# Reshaping a nanobody against a TfoX N-terminal domain-containing protein

The target is a bacterial TfoX N-terminal domain-containing protein.

Target sequence: MTHSEILADRIRQALAHLFSVKEQKMIGGHSFMVNGKLCVGVYGSGDMLLRCDPKETDELLTRKGARWAEMNGKPMAKGWVLISSEGLTSQKDFDDWIGVALDFNRKRSQ

Starting nanobody, numbered straight along the chain: QVQLQESGGGLVQAGGSLRLSCAASGNPEDTDFMGWYRQAPGKEREFVAAITRFGGTLYADSVKGRFTISRDNAKNTVYLQMNSLKPEDTAVYYCASIFDNYWGQGTQVTVSS

Computed backbone of the complex, before any changes:
Amino acid sequence: MTHSEILADRIRQALAHLFSVKEQKMIGGHSFMVNGKLCVGVYGSGDMLLRCDPKETDELLTRKGARWAEMNGKPMAKGWVLISSEGLTSQKDFDDWIGVALDFNRKRSQ
Amino acid sequence: QVQLQESGGGLVQAGGSLRLSCAASGNPEDTDFMGWYRQAPGKEREFVAAITRFGGTLYADSVKGRFTISRDNAKNTVYLQMNSLKPEDTAVYYCASIFDNYWGQGTQVTVSS
């Protein structure tokens, strides 16, 4: 399995307790839509794209493997973070990131 | 919530050009990642092009060099300039707010040989 396929499977398992998850093809990757909105995605060769509170983006960028989300060399708005495999190695770090994404997704869905 | 309205579709001869527009109304925070998909009869919907709020672009290989996506954030409008059109570009073109799952009703583009 590729790094992207392994990460997608980890995300799928982490979100399995939810009823409102739809997976859809995204450009160069794989989106996990929760309540109709992107929550997390697999992008590039195995990076996790994560949607978060714009006000918390600067703090989240200090974490291992996190970087500003870009598309074709141009930044996305605050509220988007890419996390490389180094930031997802431990189960605790992975679970923490999933928690950040789900917390924000719940706020946007209410 | 966002509503998306496409315009600019029509009939054009091969080699010609068309420009599609997609006007978004509603919450501008739900338009960070906008794009175009297309669906030809008997085929699955396929990605064409996308653009972020700050101008990052992506294109399907089949349209690179011929199609250009752009946006005017003041008007919350996204454009698709389609040049050197081919009969295989014939499809219904859908505007989308990709990350927020809003879709327009589609506009027909027909390229005659």

Everything said here about structure and binding is a structure prediction model's reasonable guess; none of it was measured.

## Round 1: N101T

The first substitution was N101T, in CDR3 of the nanobody. It is expected to hurt: predicted affinity was lower than the starting design's. Asn101 had only grazed the target's Gly36, whereas the new Thr101 side chain hydrogen-bonded to that glycine's backbone. Elsewhere, the binder's Asp30 gained a salt bridge with Lys37, Asp32 packed against Trp80, and Phe33 reached Met76. The contacts therefore don't explain the loss. The starting design remained the current lead.

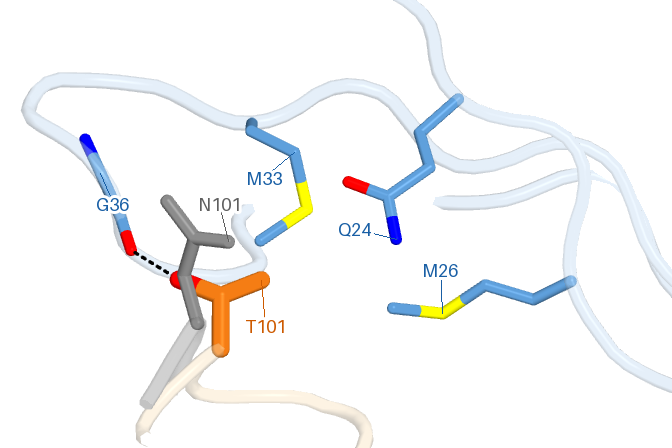
N101T, with the old side chain in gray, the new one in orange, and the target's Gln24, Met26, Met33 and Gly36 in blue. Only one of the repeated predictions is pictured each time, with dashes for its possible hydrogen bonds; only those that persist from model to model count as bonds in the text.

## Round 2: E29Y/T52M/G56Y/D100Q

This round changed four binder positions at once: Glu29 in CDR1, Thr52 and Gly56 in CDR2, and Asp100 in CDR3. Predicted affinity was far lower, and the model could not settle on a placement for the variant. In the lead, Asp100 made salt bridges with the target's Lys37, Arg51 and Arg108. Glutamine carries no charge and cannot replace them, which may be part of the trouble, but four changes together can't be separated. None was kept.

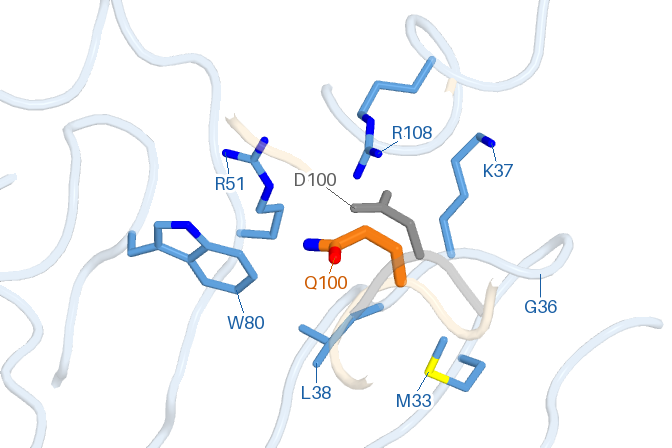
D100Q, shown with the target's Met33, Gly36, Lys37, Leu38, Arg51, Trp80 and Arg108.

## Round 3: I98S

Next came a single CDR3 substitution, I98S, which is expected to reduce affinity severely. Ile98 had only light contact with the target's Ile27 and Met33, yet with serine there the model no longer gave a trustworthy pose. One possible reason is that a small polar side chain suits these greasy neighbors poorly. The lead was still the starting design.

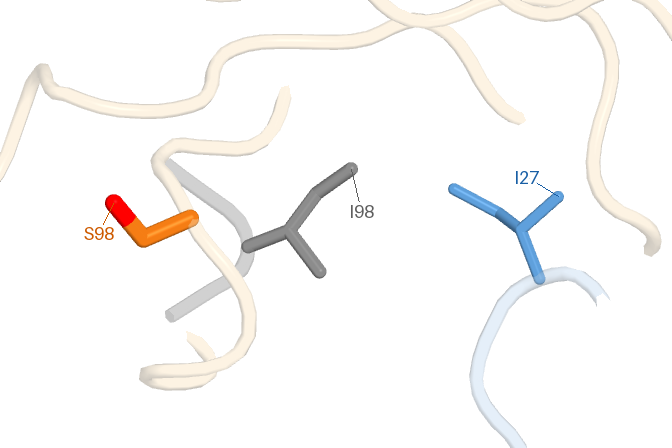
I98S, with the variant laid onto the earlier design's pose, near the target's Ile27.

## Round 4: F54L

F54L traded one greasy CDR2 side chain for a smaller one. It is expected to help, and it became the current lead. Phe54 had packed on the target's Pro75, Met76 and Ala77; Leu54 packed on Trp68, Pro75 and Met76. Around it, Asp32 now packed on Trp80, while Phe33 and Thr52 both touched Met76. Asp100 lost its salt bridge with Lys37 but kept those with the arginines. Presumably the smaller side chain fits this greasy patch better.

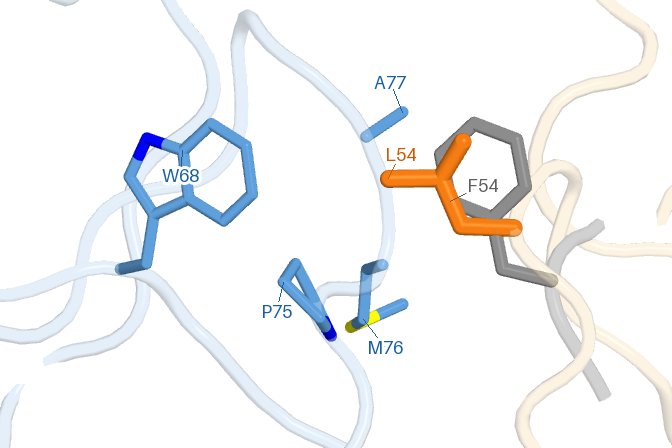
F54L, shown with the target's Trp68, Pro75, Met76 and Ala77.

## Round 5: F33S/T52L/G55Y/T57I

Four substitutions went onto the Leu54 lead, one in CDR1 and three in CDR2. Together they are expected to hurt badly, again with no reliable placement of the variant. Phe33 had packed on the target's Ile27, Met71 and Met76, and a small, polar serine offers little to such neighbors. That is a plausible weakness, but the group doesn't show which change did the damage. The lead stood.

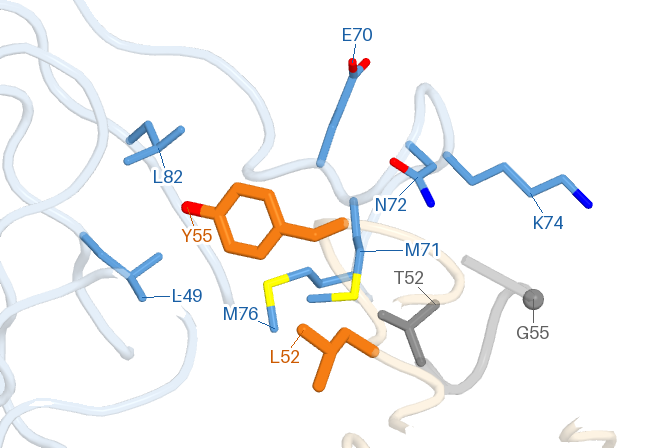
G55Y and T52L, with the variant laid onto the earlier design's pose, near the target's Leu49, Glu70, Met71, Asn72, Lys74, Met76 and Leu82.

## Round 6: F99T

In CDR3, F99T replaced a large aromatic side chain with a small one. Predicted affinity was lower. Phe99 had packed on the target's Met26, Leu38, Met76 and Trp80; Thr99 kept only Leu38 and Trp80. Its backbone pairing with Leu38 survived, and its backbone gained a hydrogen bond to Arg51. Asp100 also regained its salt bridge with Lys37, while Asp32 let go of Ala77. The lost greasy contact probably outweighed the gains in this version of the binder, so Phe99 stayed.

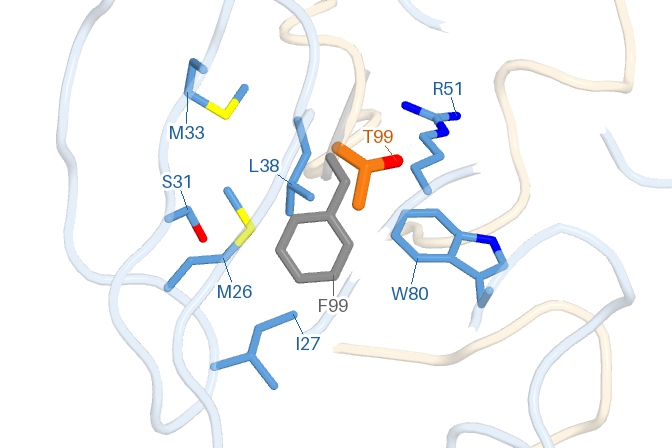
F99T, shown with the target's Met26, Ile27, Ser31, Met33, Leu38, Arg51, Trp80.

## Round 7: T57I

T57I, in CDR2, had already appeared within a group; here it was tested alone. Predicted affinity was essentially unchanged. The hydrogen bond to the target's Asn72 comes from residue 57's backbone, so it could survive the new side chain, and it did. Phe99 lost its contact with Met76, apparently at little cost. The substitution was not carried forward.

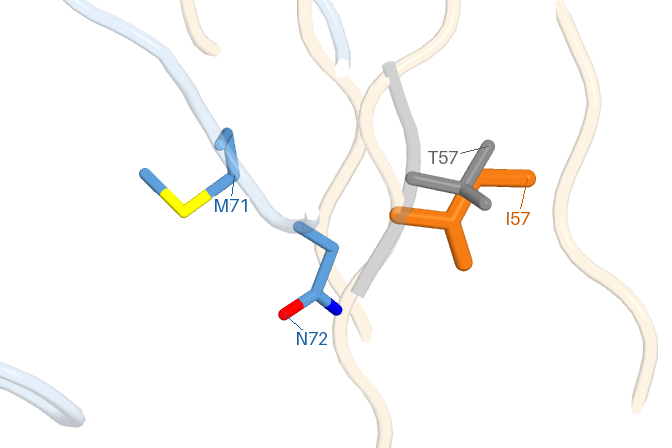
T57I, shown with the target's Met71 and Asn72.

## Round 8: T52K

T52K put a long, positively charged side chain in CDR2. It is expected to reduce affinity greatly. Thr52 had packed on the target's Met71 and Met76; Lys52 instead hydrogen-bonded to the backbone of Met71 and Lys74. Asp100 regained Lys37, but Asp32 lost its packing on Ala77 and Trp80, and Phe33 left Met71. A likely factor is charge, since the new lysine sits beside the target's own Lys74. Thr52 was retained.

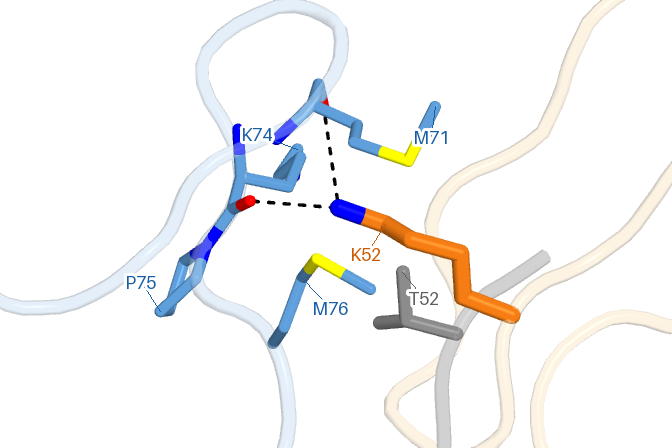
T52K, shown with the target's Met71, Lys74, Pro75 and Met76.

## Round 9: L54M

L54M returned to the CDR2 position that had changed from phenylalanine to leucine. Expected affinity came out about the same. Met54 still packed on the target's Pro75 and Met76, though it no longer touched Trp68. Both side chains are greasy and similar in size, which probably explains the tie. Leu54 stayed in the lead.

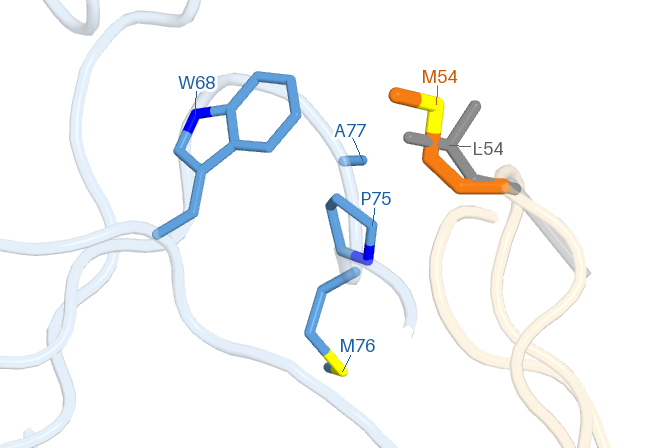
L54M, shown with the target's Trp68, Pro75, Met76 and Ala77.

## Round 10: T52V/G55R/G56I/T57S

Four neighboring CDR2 residues changed together, and the set is expected to hurt badly. Val52 only grazed the target's Met71 and Met76, and Arg55 touched Lys74 as lightly as Gly55 had. Ile56 did pack on Met71 and Lys74, and residue 57 kept its backbone bond to Asn72. Further off, Phe99, Asp100 and Asn101 gained contacts with Arg51, Lys37 and Gly36. Asp32, however, lost its packing on Ala77 and all contact with Trp80, which may have mattered. No single substitution can be blamed, and all four were dropped.

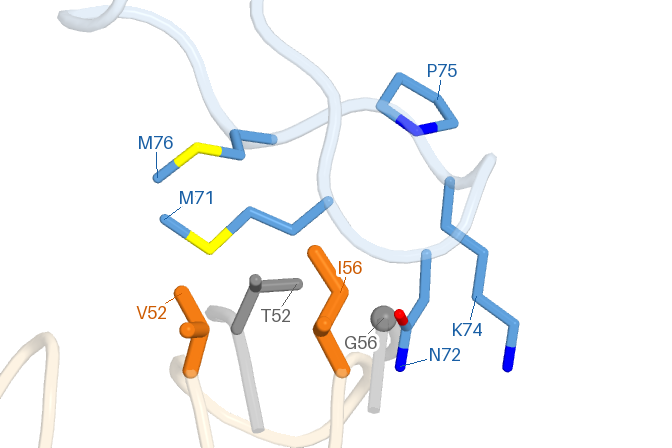
G56I and T52V, shown with the target's Met71, Asn72, Lys74, Pro75 and Met76.

## Round 11: T52L

T52L, seen earlier in a group, now stood alone. It is expected to enhance affinity, and it joined F54L in the current lead. Leu52 packed on the target's Lys74 and Met76, where Thr52 had packed on Met71 and Met76. Asp100 regained its salt bridge with Lys37, although Asp32 lost its packing on Ala77 and Trp80, and Phe33 lost Met76. The larger, greasier side chain probably suits this methionine-lined surface.

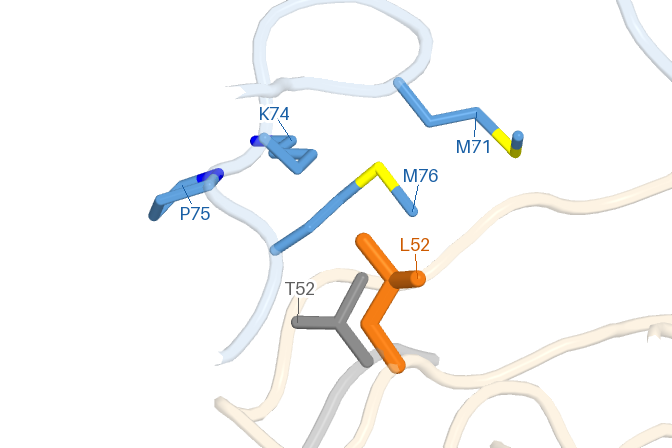
T52L, shown with the target's Met71, Lys74, Pro75 and Met76.

## Round 12: F33V/L58A/F99T/D100E

This group trimmed three greasy side chains and lengthened one acid. Predicted affinity was higher, and all four substitutions were carried forward. Val33 kept the target's Met71 but lost Ile27, and Ala58 only grazed Ile27 and Asn72. Thr99 held Met26, Leu38 and Trp80. Glu100 kept its salt bridges with Arg51 and Arg108, and its backbone bonded to Lys37. Nearby, Glu29's backbone reached Arg51, Ala50 packed on Ile27, and Leu52 moved from Met76 to Met71; Asp30 lost Lys37, and Phe47 lost Ile27. With contacts both won and lost, they don't show which substitution helped.

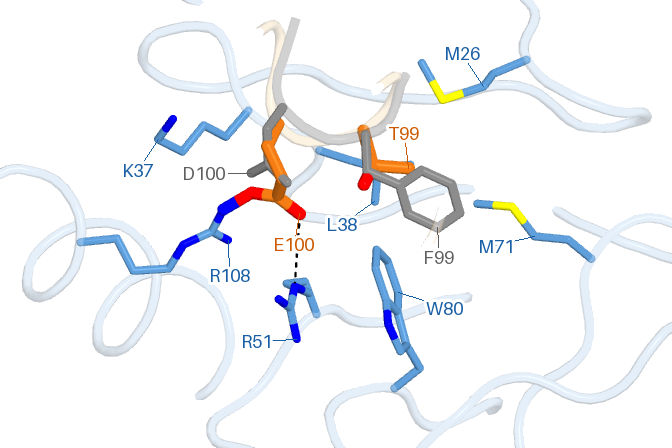
F99T and D100E, shown with the target's Met26, Lys37, Leu38, Arg51, Met71, Trp80 and Arg108.

## Round 13: D32Q

D32Q removed a negative charge from CDR1, and it is expected to hurt. Asp32 had both hydrogen-bonded to the target's Trp80 and packed on it. Gln32 kept the packing, but its side chain bonded to the backbone of Lys78 instead. Losing an acid near that lysine may be the cost. Asp32 stayed.

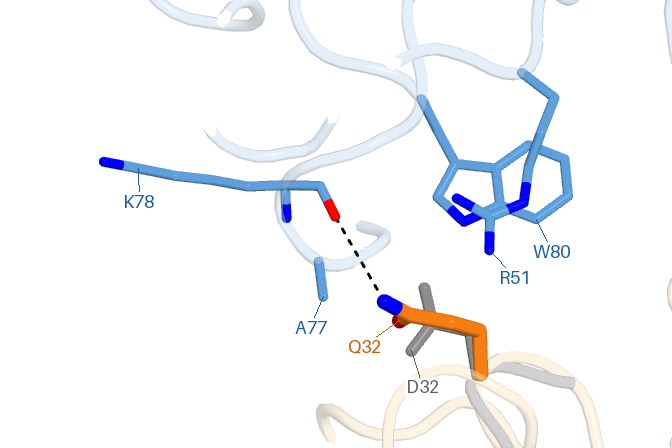
D32Q, shown with the target's Arg51, Ala77, Lys78 and Trp80.

## Round 14: D32E/G56R/T57I/N101L

One CDR1, two CDR2 and one CDR3 substitution were combined. Predicted affinity was much lower, with no dependable pose to inspect. In the lead, Asp32 held Trp80, Gly56 and Thr57 lightly touched Lys74, and Asn101 brushed Gly36. An arginine at 56 would bring positive charge towards Lys74, a possible problem, but the group leaves the cause open. The lead was unchanged.

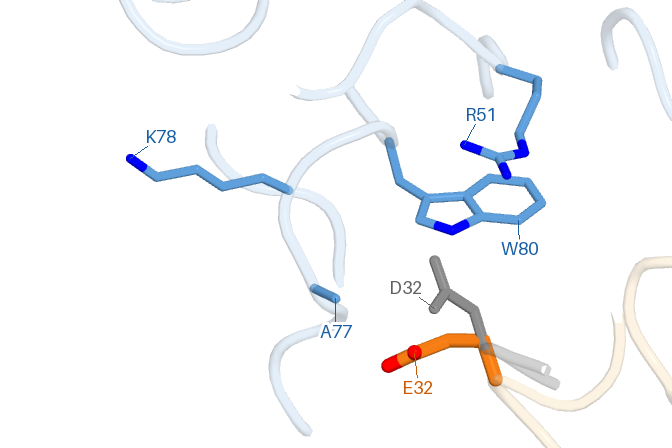
D32E, shown with the target's Arg51, Ala77, Lys78 and Trp80.

## Round 15: Y102R

Y102R, late in CDR3, is expected to reduce affinity sharply. Tyr102 had hydrogen-bonded to the target's Lys37; Arg102 found no lasting partner. Asp30, Phe47 and Glu100 picked up contacts with Lys37, Ile27 and Leu38, but Ala50 lost Ile27, and both Ile98 and Thr99 lost Met26. Repulsion between the new arginine and Lys37 is a reasonable suspect. Tyr102 was kept.

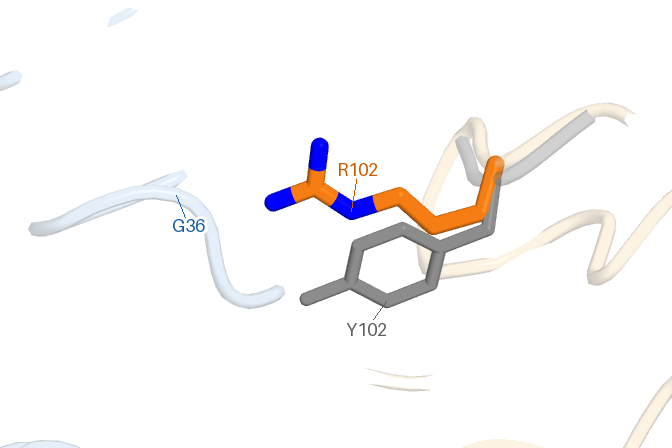
Y102R, with the old binder laid onto the new pose, near the target's Gly36.

## Round 16: E100G

E100G stripped the side chain from a CDR3 acid, and predicted affinity fell steeply. Glu100 had paired with the target's Arg51 and Arg108, with its backbone bonded to Lys37. Gly100 merely grazed Gly36 and Lys37. Asp30 gained a salt bridge with Lys37, evidently too little to compensate for the lost charge. Glu100 remained.

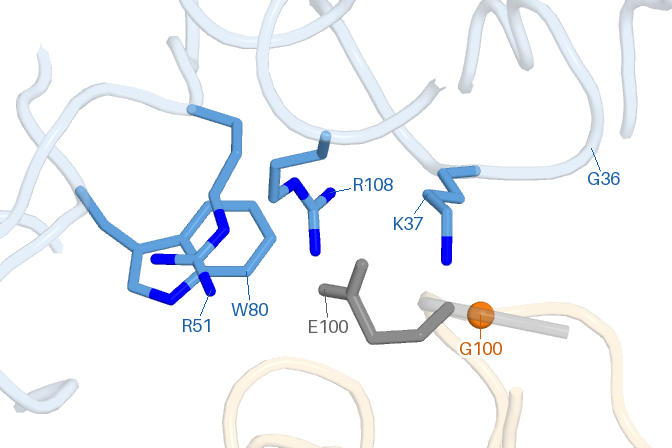
E100G, shown with the target's Gly36, Lys37, Arg51, Trp80 and Arg108.

## The design left standing

The best design overall was the lead from round 12, carrying F33V/T52L/F54L/L58A/F99T/D100E. Its predicted affinity is far higher than the starting nanobody's, and the model is confident in its interface.

Final sequence: QVQLQESGGGLVQAGGSLRLSCAASGNPEDTDVMGWYRQAPGKEREFVAAILRLGGTAYADSVKGRFTISRDNAKNTVYLQMNSLKPEDTAVYYCASITENYWGQGTQVTVSS

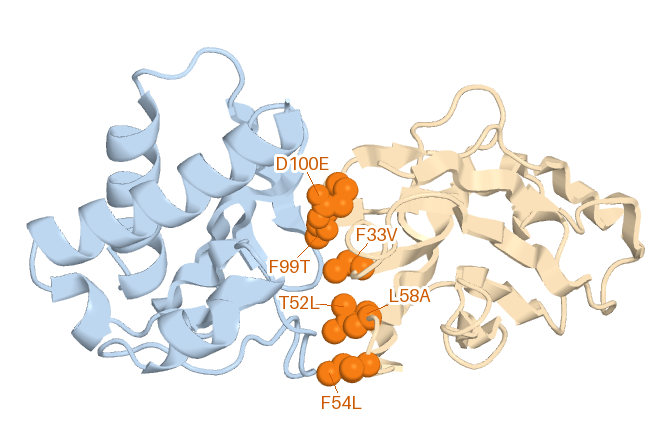
The whole final complex, with the target in pale blue, the binder in pale orange, and the side chains that differ from the start as orange spheres.

## What this target wants from a binder

The predictions favor an acid at binder position 100, facing the target's Arg51 and Arg108: glycine there was costly on its own, and glutamine failed within a group. They also favor Asp32 beside Trp80 and Tyr102 beside Lys37.

In CDR2, they favor medium-sized greasy side chains over the target's Met71 to Ala77 stretch. Leucine helped at both 52 and 54, and methionine did equally well at 54. Lysine at 52 is best avoided, while valine and methionine there were tried only in failing groups. Ile98 also looks worth keeping, and so does Asn101, though the contacts don't explain why.

Some lessons stay conditional. Threonine at 99 hurt alone but belonged to a group that helped, alongside Val33 and Ala58, so its value may depend on its surroundings. Position 57 tolerated isoleucine alone. Bulky substitutions at Gly55 and Gly56 appeared only in groups that fared badly, which is a reason for caution rather than a verdict. Overall, the predictions favor acids towards the target's arginines, modest greasy side chains over its methionines, and no added positive charge near its lysines.